Student: The target is a DUF3126 domain-containing protein from Pseudomonadota.

Target sequence: MQAQDVGRLQHYLRGVFGNNRLSVKPPAKPTAPVEVYVGEEFLGVLHRDDEEGEISYAFHMVILDEDLPV

Starting nanobody, numbered sequentially along the chain: EVQLVESGGGVVQPGGSLRLSCAASGFIVFILAMYWYRQAAGIERELIASISFFGEIDYVDSVKGRFTISRDNSENTMYLQMNSLRAEDTGLYYCTADIVVKEGGLLKLYEYWGQGTLVTVSS

Predicted complex (target, then binder):
Amino acid sequence: MQAQDVGRLQHYLRGVFGNNRLSVKPPAKPTAPVEVYVGEEFLGVLHRDDEEGEISYAFHMVILDEDLPV
Amino acid sequence: EVQLVESGGGVVQPGGSLRLSCAASGFIVFILAMYWYRQAAGIERELIASISFFGEIDYVDSVKGRFTISRDNSENTMYLQMNSLRAEDTGLYYCTADIVVKEGGLLKLYEYWGQGTLVTVSS
């Protein structure tokens, strides 16, 4: 994941989710996943897929059952 | 609390092999990536191998072809198979991981470190 992609993904996701507190943090180490936050809360990770010349980005959000409404 | 515990270090002759393990324990939501660092006397810690949740792997050039990292996500355990060991491989080997936990009602991502396991390649 390139640093320039991080900024573009952040802008896109802020638009889609309607939330300017959403941030995308660049990886600090080789193979480190790209992290997505809202404020201080970890939301999930982005994974770039470029199989067969097509580039896409998968957003893997973590949701705990205990956080779902009763 | 989350803990990383390394094992498998020891004394081996040049050309020998060792297999290191790193087991993560505690309340863990998700492990994003795991890493091996080593530190020889008088030298800064060096990242030598990494593996992501997605199976992406990287090695420093000095260990390529000799070391193999793997992980078992169902056991929260990472391994480092070290073959063709050399004297310059002597050092403390640290396991680290980027781990999601629940803290204060929020998901948080932290970097955790093990205590290290000593590998000695005797000349």

Tutor: All structures and binding effects here are computed predictions, with nothing measured experimentally.

Student: The first candidate is E56->D, at a nanobody glutamate resting against target T31. Is it deleterious to binding?

Tutor: No, it is predicted to be neutral. The aspartate keeps that contact and hydrogen bonds to target H47, but binder D98 loses its salt bridge to target K29, perhaps offsetting the gain. The starting design remains the parent sequence.

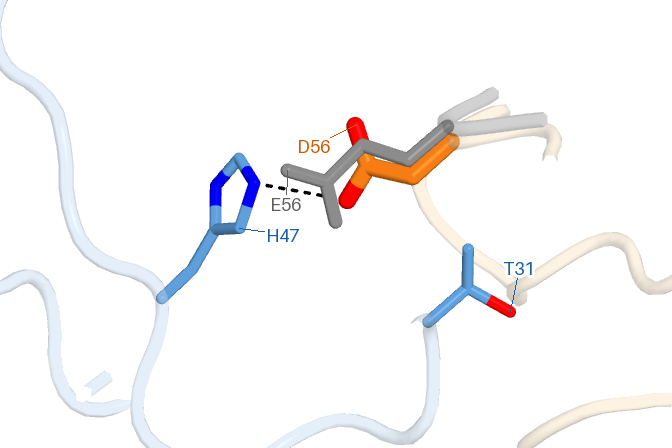
E56->D beside target T31 and H47, with the old side chain gray, the new one orange and target residues blue. The close-ups each come from a single predicted structure, whose polar contacts are dashed; only those that persist from model to model count as bonds in the text.

Student: Binder S50 hydrogen bonds to target T31, and binder F54 lies against target V45, H47 and H60. True or false: S50->N with F54->Q binds less tightly than the parent sequence.

Tutor: True, in the prediction, so both are dropped. No reliable binding pose emerges, leaving the new contacts unknown. Losing the aromatic packing is a plausible cause, but either mutation could be responsible.

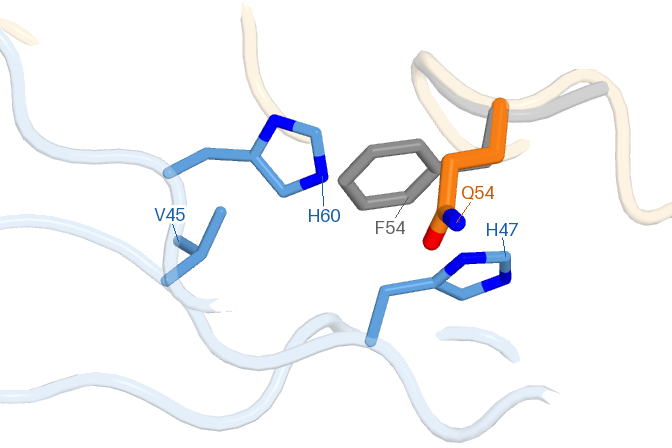
F54->Q, laid onto the parent's pose, near target V45, H47 and H60.

Student: Binder Y35 leans on target K29. Would Y35->E make a stronger or weaker binder?

Tutor: Weaker, by prediction, so tyrosine stays. Glutamate might seem a natural partner for lysine, but this candidate cannot be placed with confidence. The ring may supply packing that a charge cannot replace.

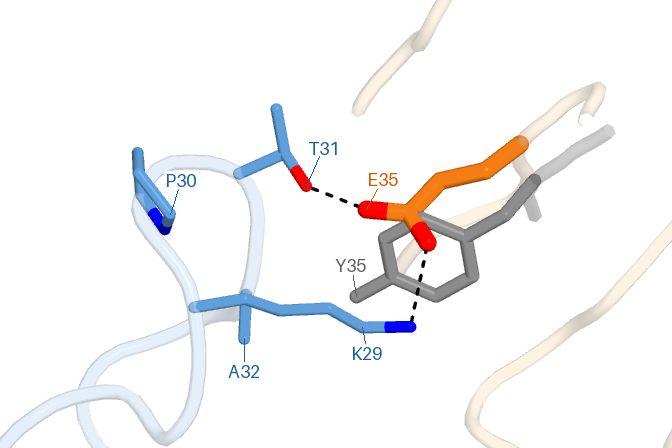
Y35->E with target K29, P30, T31 and A32.

Student: Binder D58 only grazes target P30 and T31. With D58->W, is binding increased, decreased or unchanged?

Tutor: Predicted binding is increased, and W58 joins the parent sequence. The tryptophan packs against target P30, probably because proline's ring suits an aromatic face. Binder Y37 gains a hydrogen bond to target K29, and binder S50 one to the target's P30 backbone, although binder D98 loses its salt bridge.

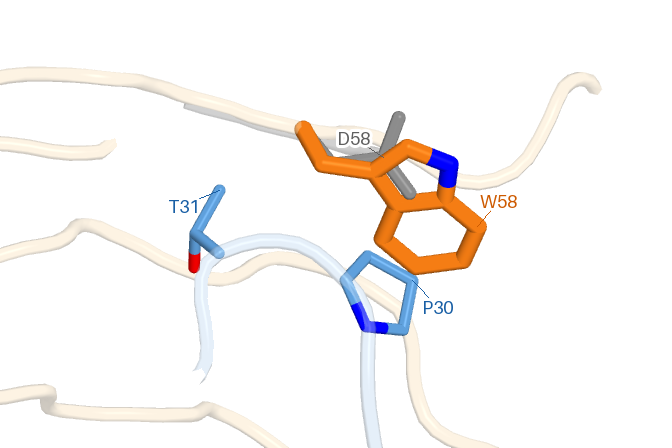
D58->W beside target P30 and T31.

Student: Binder L109 touches target E35 and F42. Can you tell me whether L109->K improves or worsens binding?

Tutor: It improves modelled binding and is carried forward. The lysine forms a salt bridge with target E35, which suggests that this acidic spot prefers a positive partner to a hydrophobic one.

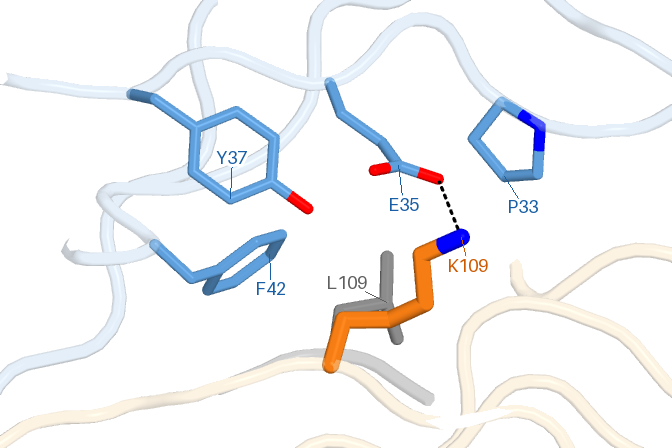
L109->K among target P33, E35, Y37 and F42.

Student: Binder L32 sits against target P33, E35, F42 and V45. Would L32->V bind better or worse than the parent sequence?

Tutor: Neither; it is expected to bind about the same, and leucine stays. Valine no longer reaches target E35 but keeps the hydrophobic contacts, which may be the ones that matter.

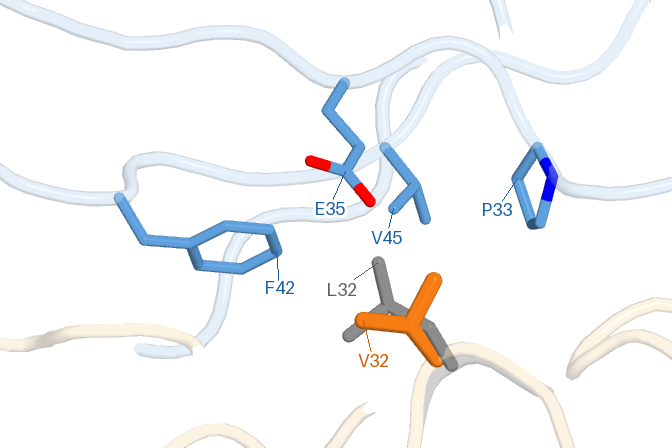
L32->V against target P33, E35, F42 and V45.

Student: Binder T96 makes only glancing contact with target K29. Is T96->R deleterious?

Tutor: Yes, severely so in the prediction, and it is discarded. Arginine puts a positive charge near target K29, and binder E111 loses its salt bridge to that lysine. Repulsion is the likely cause.

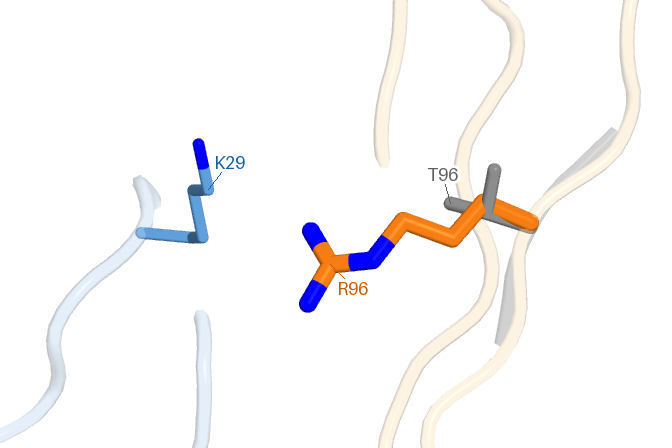
T96->R next to target K29.

Student: E56->D comes up again in the current parent sequence, where the glutamate still touches target T31. True or false: this candidate binds less tightly.

Tutor: False; computed binding is roughly equal, so E56 remains. Aspartate again keeps the contact and hydrogen bonds to target H47. Either acid seems to serve.

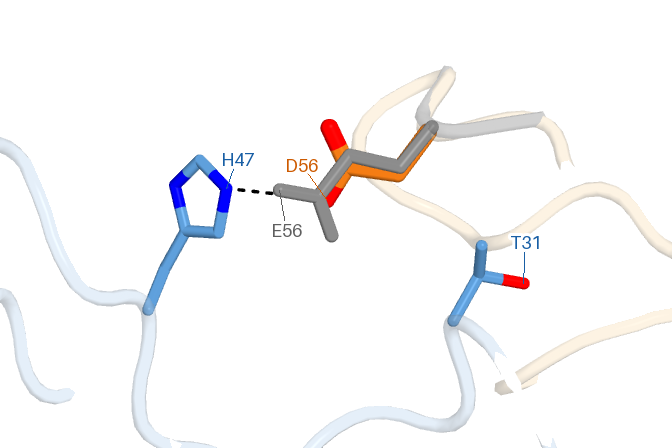
E56->D with target T31 and H47.

Student: Binder S52 contacts target T31 and P33, while binder F53 has no consistent target partner. Would you call S52->N with F53->L a stronger or weaker binder?

Tutor: Stronger, as modelled, and both enter the parent sequence. The asparagine hydrogen bonds to the backbone of target T31, the leucine settles on target P33, and binder E56 gains a hydrogen bond to target H47. Either mutation could help, and their contributions cannot be separated.

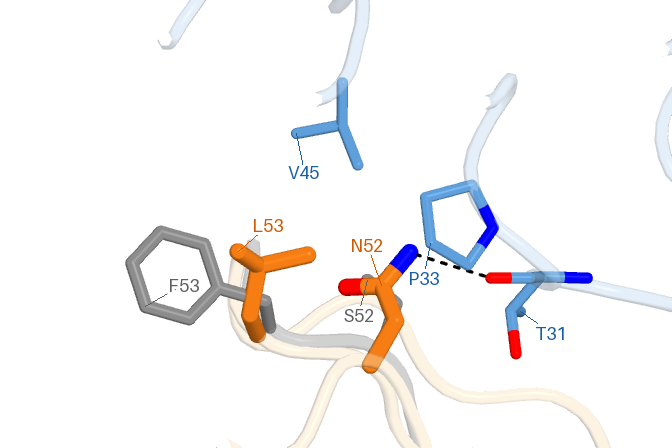
S52->N and F53->L near target T31, P33 and V45.

Student: Binder N52 now rests on target T31 and bonds to its backbone. How would you classify binding after N52->D: increased, decreased or unchanged?

Tutor: Decreased, according to the prediction, so asparagine stays. Aspartate merely brushes target P33, and the hydrogen bonds from binder Y37 to target K29 and binder S50 to target P30 disappear. Asparagine's amide can donate a hydrogen bond to a backbone carbonyl while a carboxylate cannot, which may explain the difference.

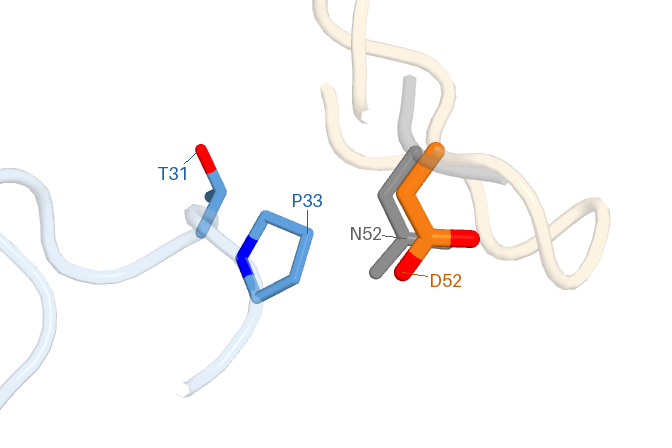
N52->D beside target T31 and P33.

Student: The next candidate pairs N52->H, at that same contact with target T31, with L107->V. Binder L107 touches target F42, V62 and L64 and shares a backbone hydrogen bond with that phenylalanine. Does the pair improve or worsen binding?

Tutor: It greatly worsens predicted binding, and neither is kept. Histidine lies against target P33, without the bond to target T31. Valine retains both interactions with target F42 but falls short of target V62 and L64. Both losses could contribute.

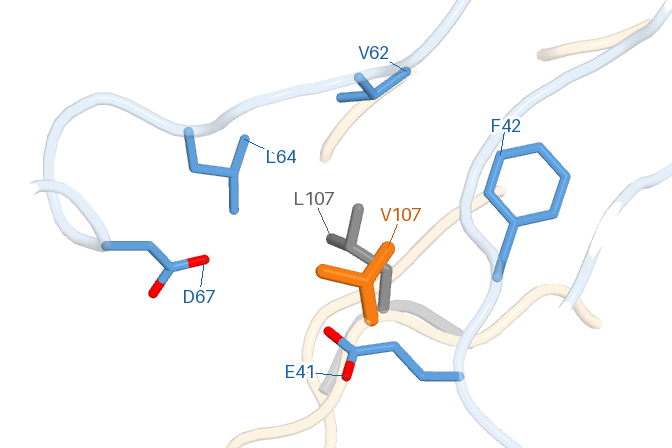
L107->V among target E41, F42, V62, L64 and D67.

Student: Binder I57 is only just in reach of target T31. Would I57->V bind better or worse?

Tutor: About the same, by prediction, and the parent sequence stands. Valine is equally peripheral, so trimming a methyl group probably matters little.

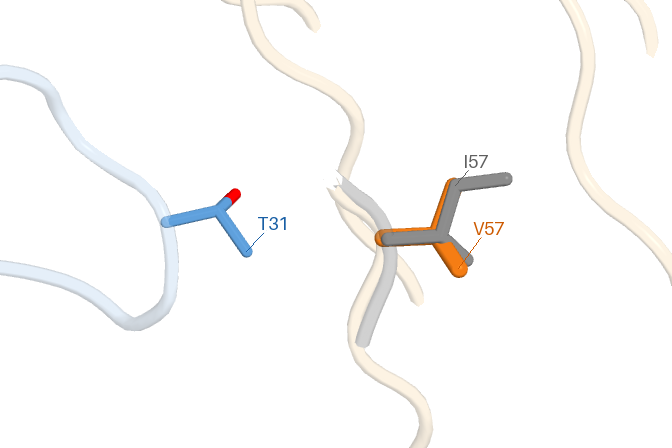
I57->V near target T31.

Student: Binder F54 covers target V45, H47 and H60, and binder K109 pairs with target E35. Is F54->L with K109->G deleterious?

Tutor: Yes, the predicted loss is large, and both are rejected. Leucine contacts only target H47, while glycine gives up the salt bridge and scarcely meets target Y37. Lost packing and lost charge pairing may each play a part.

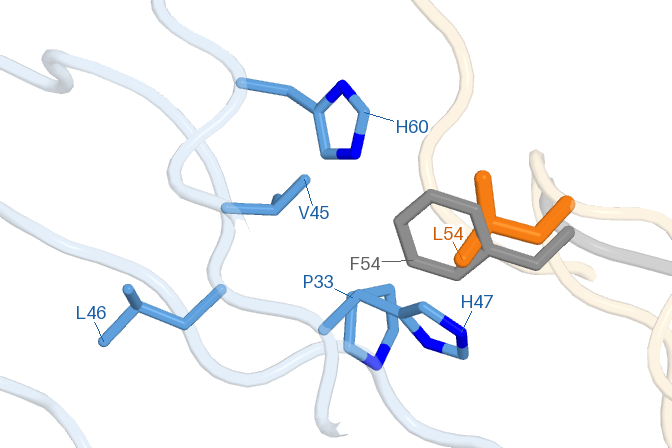
F54->L with target residues including V45, H47 and H60.

Student: Binder L32 contacts target P33, E35, F42 and V45, while binder I57 skims target T31. True or false: L32->F with I57->R binds less tightly.

Tutor: True, far less tightly as modelled, so neither is adopted. Phenylalanine keeps all those partners except target E35, arginine remains peripheral, and binder F54 loses touch with target V45. These modest shifts do not explain so large a drop or show which mutation causes it.

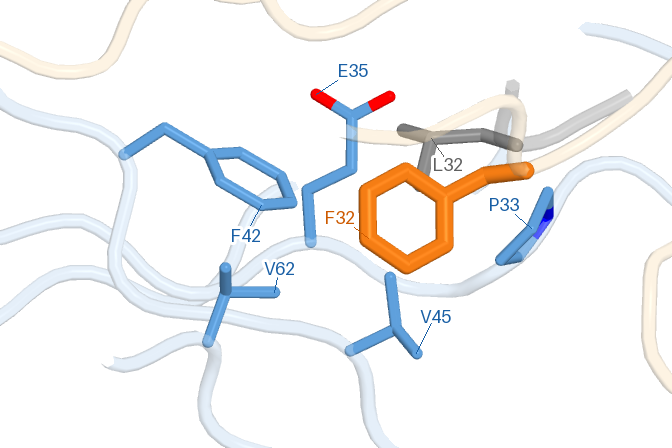
L32->F among target P33, E35, F42, V45 and V62.

Student: Now F54->L comes with E111->Y, replacing the ring on target V45, H47 and H60 and the salt bridge to target K29. Stronger or weaker?

Tutor: A weaker binder is expected, so the parent sequence is unchanged. Leucine again reaches only target H47. The new tyrosine lies against target K29 without pairing its charge, and binder Y37 loses its hydrogen bond there. Every candidate replacing binder F54 fares worse, suggesting that the ring matters, but none changes it alone.

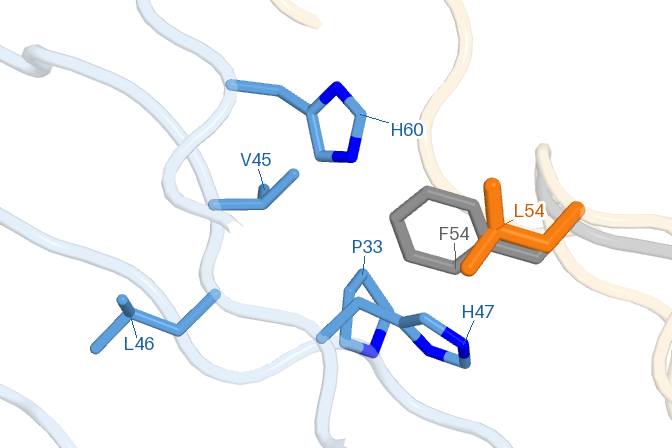
F54->L near target P33, V45, L46, H47 and H60.

Student: N52->Y replaces the asparagine bonded to the backbone of target T31. Is binding increased, decreased or unchanged?

Tutor: Sharply decreased in the prediction, so it is set aside. Tyrosine keeps that bond, adds one to the threonine's side chain, and contacts target T31, A32 and P33. However, binder L47 and S50 lose their hold on target P30, as does binder Y37 on target K29. The bulky ring may displace this target loop from its other partners.

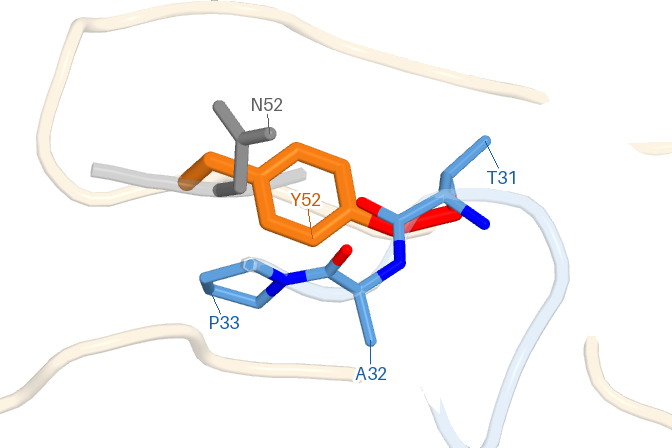
N52->Y beside target T31, A32 and P33.

Student: Binder S50 hydrogen bonds to target T31 and the backbone of target P30. Does S50->R improve or worsen binding?

Tutor: It worsens computed binding substantially, and serine stays. Arginine bonds to both residues too, but binder N52 and E56 stop packing against target T31, and binder L32 leaves target P33. Crowding probably outweighs the hydrogen bonding.

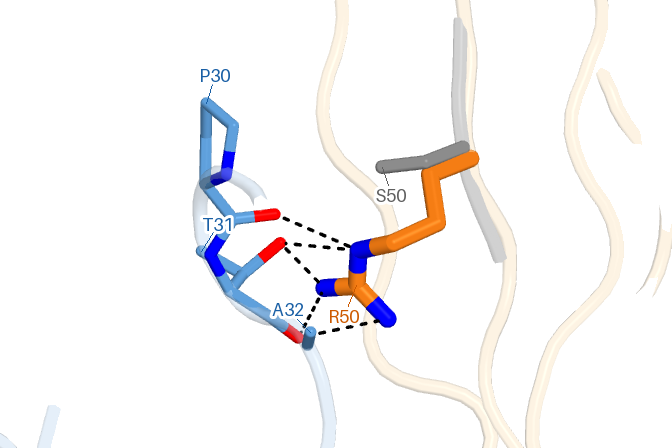
S50->R with target P30, T31 and A32.

Student: Binder L106 rests against target E41. Would L106->R bind better or worse than the parent sequence?

Tutor: Neither; predicted binding is comparable, and leucine is retained. Arginine keeps the contact and adds a salt bridge to target E41, perhaps gaining no more than it costs to strip water from the charges.

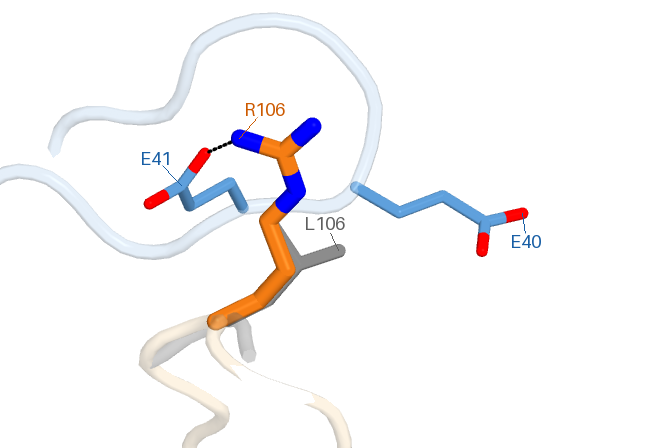
L106->R beside target E40 and E41.

Student: Which design is best overall?

Tutor: The one carrying S52->N, F53->L, D58->W and L109->K. It is predicted to bind far better than the start, with a confidently modelled interface.

Its sequence: EVQLVESGGGVVQPGGSLRLSCAASGFIVFILAMYWYRQAAGIERELIASINLFGEIWYVDSVKGRFTISRDNSENTMYLQMNSLRAEDTGLYYCTADIVVKEGGLLKKYEYWGQGTLVTVSS

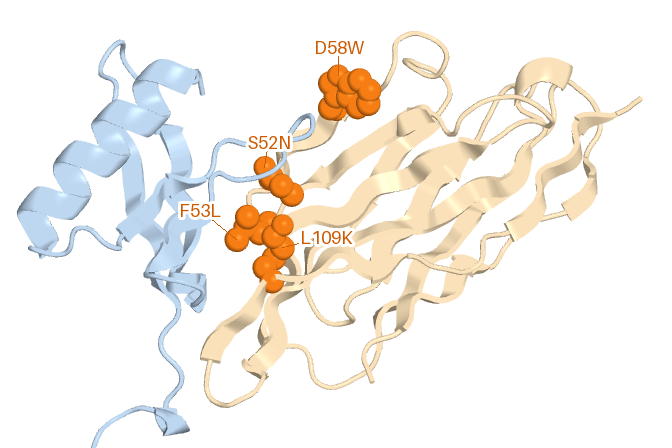
The final complex, with the target pale blue, the binder pale orange and side chains that differ from the start as orange spheres.

Student: What does this target want from a binder?

Tutor: The predictions favor a close fit around the target loop from K29 to P33. On the binder, that means tryptophan at 58 against target P30, a small hydrogen-bonding serine at 50, and asparagine at 52 together with leucine at 53. Binder Y35, Y37 and E111 give target K29 packing, a hydrogen bond and an opposite charge, while a lysine at binder 109 suits target E35.

The favored designs also keep hydrophobic cover: leucine or valine at binder 32 over target P33, F42 and V45, binder F54 over target V45, H47 and H60, and binder L107 over target F42, V62 and L64. Support for the last two comes only from paired mutations. Binder K102 forms salt bridges with target E66 and D67, though no candidate tests it.

The predictions argue against a positive charge near target K29, an acid at binder 35 or 52, and bulky side chains at binder 50 or 52. An added hydrogen bond or salt bridge does not guarantee better predicted binding, especially when neighboring contacts are lost.